# Substitutions in an antibody Fv against acyl carrier protein

The target is acyl carrier protein from the Terrabacteria group: MIFERVRDIIIKQLEVNEDIVKMETSFTDDLDVDSLTLIELIADFEDEFGIEIEEDKLEDMKTVKDVVDYLEAL

The starting Fv, with heavy chain (HC) and light chain (LC) each numbered sequentially: VH: EVTLKESGPALVKPTQTLTLTCTFSGFSLKKSIRGPGWIRQPPGKALEWLANIIVFPEKLYNPSLKNRLTISKDTSKNQVVLTMTNMDPVDTATYYCARLQRMYFDVWGQGTMVTVSS VL: DIQMTQSPSSLSASVGDRVTITCLASEDISNKLAWYQQKPGKAPKLLIYAADKLQSGVPSRFSGSGSGTDYTLTISSLQPEDFATYYCQQYDGDTSTFGGGTKVEIK

All structures and changes in binding described here are computed predictions, with no measurement behind them.

1. HC R102G, in CDR-H3, ranks far lower than the starting design, which remains the template, the best design so far. The arginine forms salt bridges with target E40, D44 and D47, hydrogen-bonds to the E40 backbone and rests against E40 and A43. Glycine has no side chain to offer this acidic helix, which probably explains the drop, although the variant cannot be placed reliably on the target.

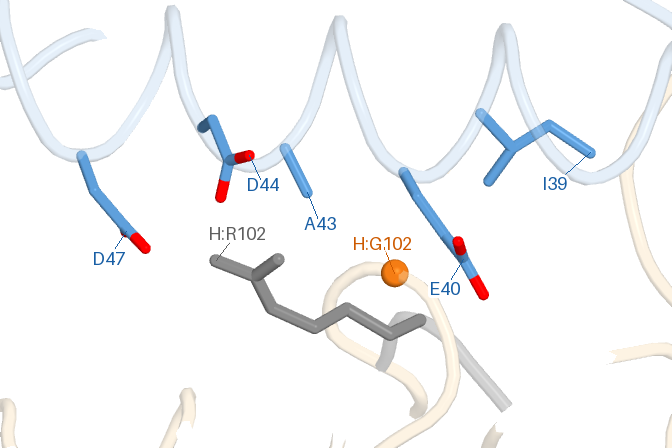
HC R102G, with the old side chain in gray, the new residue in orange and target I39, E40, A43, D44 and D47 in blue. Only one of the repeated predictions is pictured each time, with dashes for its possible hydrogen bonds; only those that persist from model to model count as bonds in the text.

2. LC Y91I, in CDR-L3, scores below the template. The tyrosine only grazes target E40, and the variant's binding geometry is uncertain, so the contacts do not explain the loss. The ring may help support the neighboring loops.

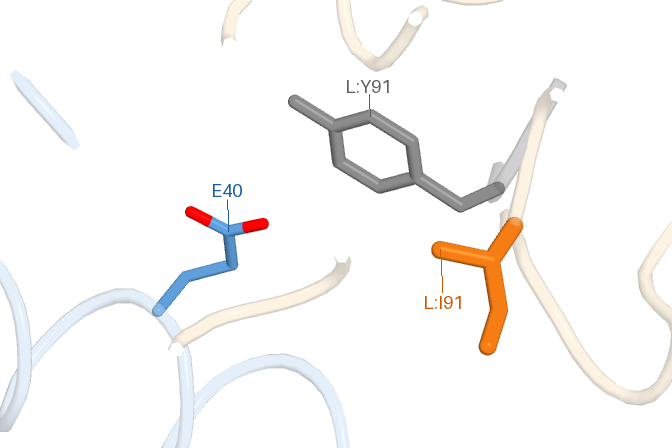
LC Y91I near target E40, with the variant laid onto the template's pose.

3. HC S32Y, in CDR-H1, is predicted to diminish binding greatly. The serine makes only glancing contact with target E55, and no dependable arrangement emerges for the tyrosine variant. One possibility is that a site occupied by so small a residue has no room for an aromatic ring.

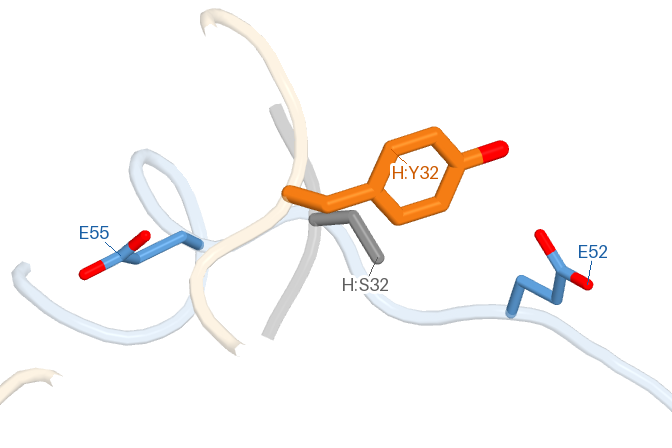
HC S32Y near target E52 and E55, with the variant laid onto the template's pose.

4. LC D94Y, in CDR-L3, ranks higher and becomes the template. Where the aspartate hardly reaches target L36, the tyrosine lies against it and hydrogen-bonds to target D34. The likely benefit is a better chemical match: a ring covers the leucine, and a hydrogen-bond donor replaces a negative charge near an acidic residue.

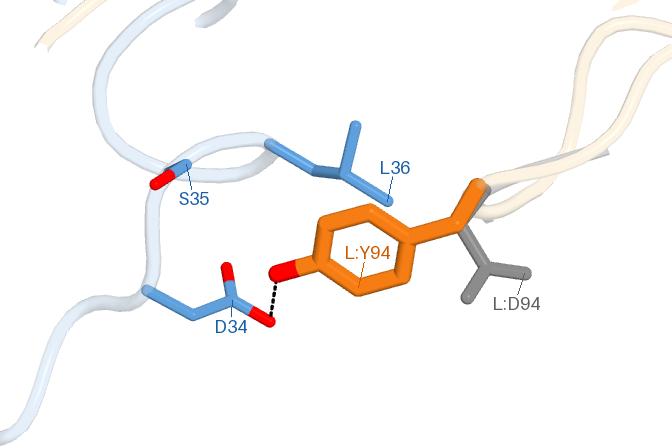
LC D94Y beside target D34, S35 and L36.

5. With LC Y94N, at the same position, the variant scores far below the template. The hydrogen bond to target D34 disappears and contact with target L36 becomes marginal. New packing between HC V55 and target S35 does not compensate. Since both asparagine and aspartate trail tyrosine, removing the charge appears insufficient, and the ring's size and reach probably matter. LC Y94 stays.

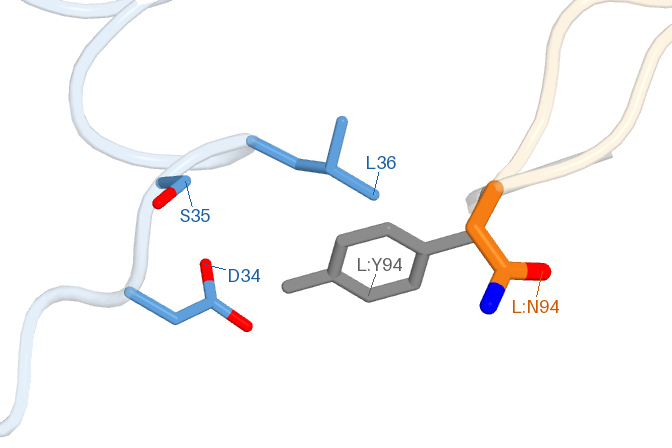
LC Y94N beside target D34, S35 and L36.

6. HC I54N, in CDR-H2, ranks far lower. Both side chains touch target I39, but the neighbors rearrange: HC V55 loses its contact with that residue, while HC F56 picks up target S35 and I39. A contact can persist and still be a poor match, and a polar amide against a hydrophobic isoleucine probably gives up water without a good partner in return.

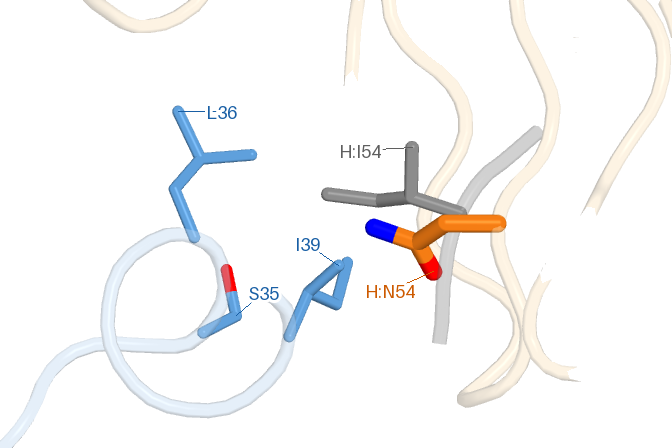
HC I54N with target S35, L36 and I39.

7. HC I54V is predicted to diminish binding, so the isoleucine is retained. Valine also sits against target I39 and keeps the hydrophobic, branched character, but it is one carbon smaller. The plain loss here and the large one with asparagine suggest that this position needs a nonpolar side chain, with enough bulk to fill the space.

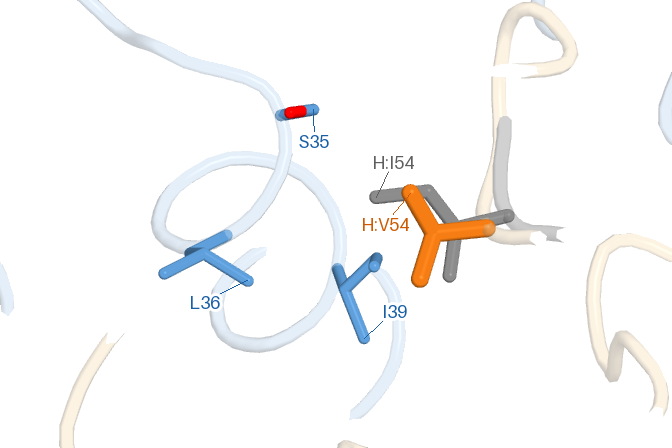
HC I54V with target S35, L36 and I39.

8. HC P57D, in CDR-H2, scores above the template and is carried forward. The proline has no consistent contact with the target, and the aspartate merely brushes target E55, a like charge. Next door, however, HC F56 gains packing against target E55 and L58. The benefit therefore looks indirect: releasing proline's backbone constraint may let the loop seat its phenylalanine better.

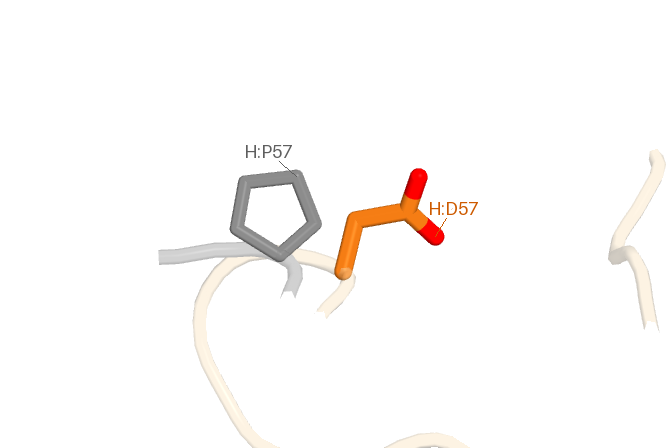
HC P57D, with no target residue close enough to be drawn.

9. HC V55Y, in the same loop, ranks lower. The valine contacts target I39 and E55. Tyrosine keeps these, extends to target S35 and L38, and hydrogen-bonds to the S35 backbone, while LC K32 comes against target E40. Yet HC F56 loses target L38, suggesting that the new ring competes with its neighbor for the same surface. A broader set of contacts need not make a better design.

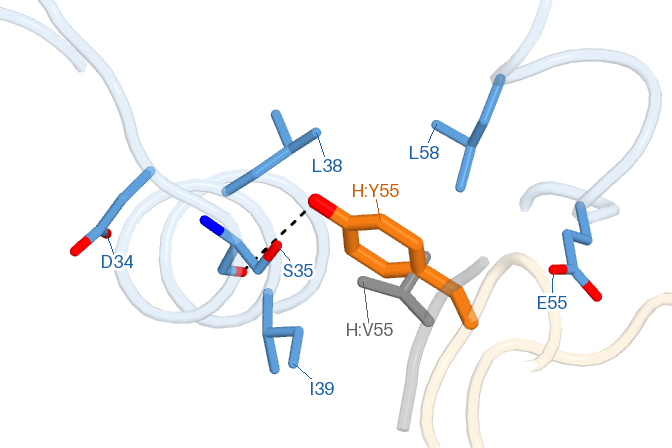
HC V55Y among target D34, S35, L38, I39, E55 and L58.

10. For HC R102F, in CDR-H3, the prediction is sharply diminished binding. Phenylalanine lies against target L36, I39 and E40, but cannot reproduce arginine's salt bridges to E40, D44 and D47. A new bridge from LC K32 to target E40 does not rescue it. With both glycine and a large aromatic faring badly, the position appears to depend on a positive charge that reaches the acidic cluster.

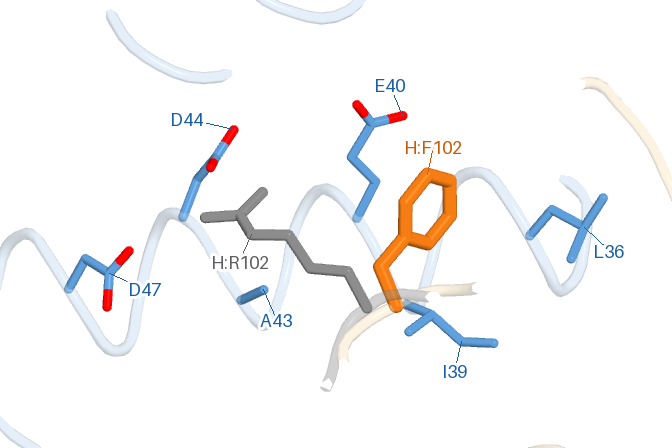
HC R102F facing target L36, I39, E40, A43, D44 and D47.

11. HC K31H, in CDR-H1, is predicted to boost binding and joins the template. The lysine rests on target E54 and makes a backbone-to-backbone hydrogen bond with target E55. Histidine instead hydrogen-bonds to target E46 and lies against E52. HC K30 takes over the backbone pairing with target E55, and HC S32 gains hydrogen bonds to the backbone of target I53, while HC I33 and F56 give up contacts with target E55. This new fit of the loop plausibly outweighs the loss of lysine's full positive charge, even on an acidic target.

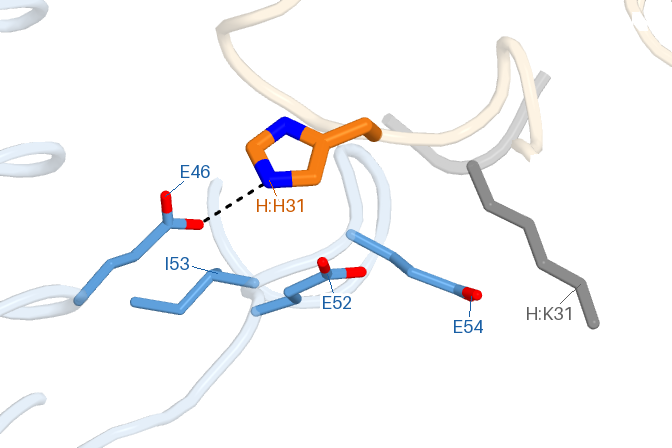
HC K31H near target E46, E52, I53 and E54.

12. HC R34Y, also in CDR-H1, scores far below the new template. It trades a salt bridge with target E52 for a hydrogen bond to target E46. HC H31 loses its own bond to that glutamate, and HC S32 loses a hydrogen bond to target I53 and packing with E54. Hydrogen bonds return from HC F56 to target E55 and from LC Y94 to target D34, but apparently cannot offset the missing charge pair and the disturbed loop.

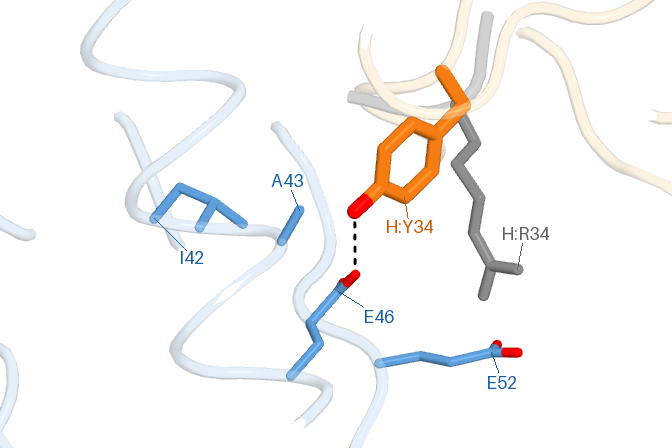
HC R34Y with target I42, A43, E46 and E52.

13. The CDR-H1 substitution HC L29M ranks lower. Leucine scarcely meets target E55, and methionine makes no lasting target contact. Even so, HC H31 loses its hydrogen bond to target E46, and HC S32 loses its bonds to the target I53 backbone. In exchange, HC H31 touches target E54, HC R34 forms a salt bridge with target E46, and HC V55 reaches target L38. The leucine probably contributes by holding the loop in shape.

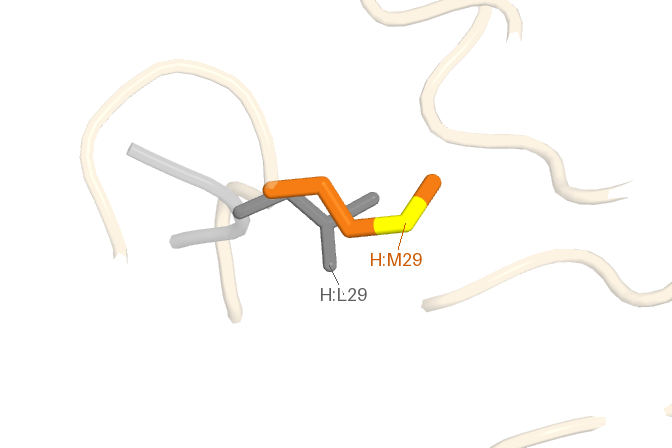
HC L29M, with no target residue near enough to be shown.

14. HC I33Y, in the same loop, ranks far lower. Isoleucine nestles against a hydrophobic patch formed by target I39, I42 and A43. Of these, tyrosine keeps only I42, and it packs against and hydrogen-bonds to target E46. The bonds from HC H31 to target E46 and from HC S32 to target I53 are again lost. Although HC V55 gains target L38 and HC F56 gains a backbone hydrogen bond to target E55, the ring seems too bulky for the patch.

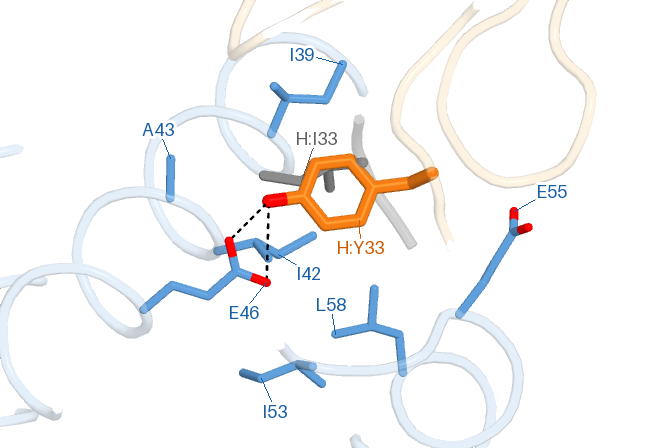
HC I33Y among target I39, I42, A43, E46, I53, E55 and L58.

15. HC F56R, in CDR-H2, ranks about level with the template, which is kept. Phenylalanine lies across target L38, L58 and E59. Arginine retains L38 and adds a hydrogen bond to target S35, while HC V55 gains target L38 and HC S32 loses its packing with target E55. The gains and losses appear to cancel, so an aromatic ring does not seem essential here.

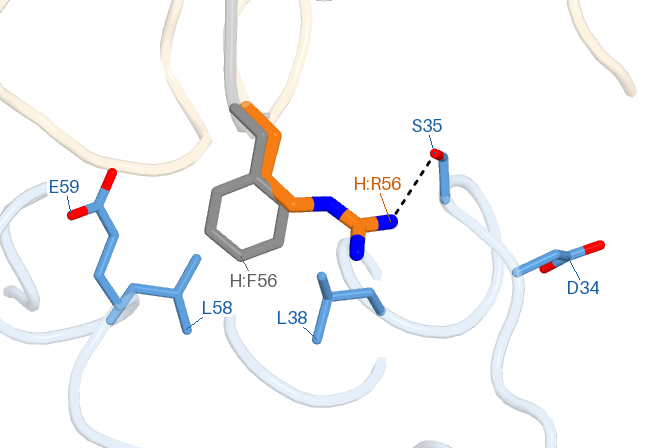
HC F56R with target D34, S35, L38, L58 and E59.

The best design of the series carries LC D94Y, HC P57D and HC K31H. It ranks far higher than the start, and its interface is predicted with confidence.

Its sequence is: VH: EVTLKESGPALVKPTQTLTLTCTFSGFSLKHSIRGPGWIRQPPGKALEWLANIIVFDEKLYNPSLKNRLTISKDTSKNQVVLTMTNMDPVDTATYYCARLQRMYFDVWGQGTMVTVSS VL: DIQMTQSPSSLSASVGDRVTITCLASEDISNKLAWYQQKPGKAPKLLIYAADKLQSGVPSRFSGSGSGTDYTLTISSLQPEDFATYYCQQYDGYTSTFGGGTKVEIK

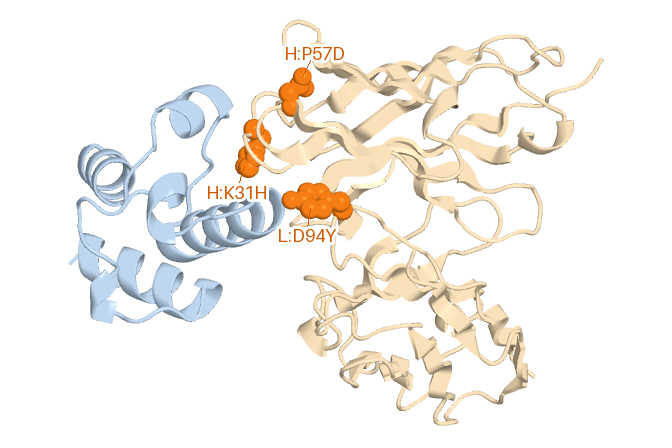
The whole final complex, with the target in pale blue, the binder in pale orange and the side chains from HC K31H, HC P57D and LC D94Y as orange spheres.

Against this target, the predictions favor well-placed positive charges around a closely fitted hydrophobic center. Arginine is preferred at HC 102, facing target E40, D44 and D47, and at HC 34, facing target E52. Isoleucine suits HC 33, on target I39, I42 and A43, and HC 54, on target I39, with a compact valine at HC 55. Tyrosine at LC 94 covers target L36, though its hydrogen bond to target D34 is absent from the final model. HC 56 accepts phenylalanine or arginine against target L38. HC M103, E58 and K73 also meet the target, at L36, S35 and E55 respectively, but no variant tests them.

The predictions also favor loop shapes that support these contacts: histidine at HC 31 bonded to target E46, a small serine at HC 32 paired with the target I53 backbone, leucine at HC 29, and aspartate over proline at HC 57. They disfavor removing either key arginine, placing a small polar residue at HC 54 or LC 94, trimming HC I54 or LC Y91, and crowding tyrosine into HC 32, 33 or 55.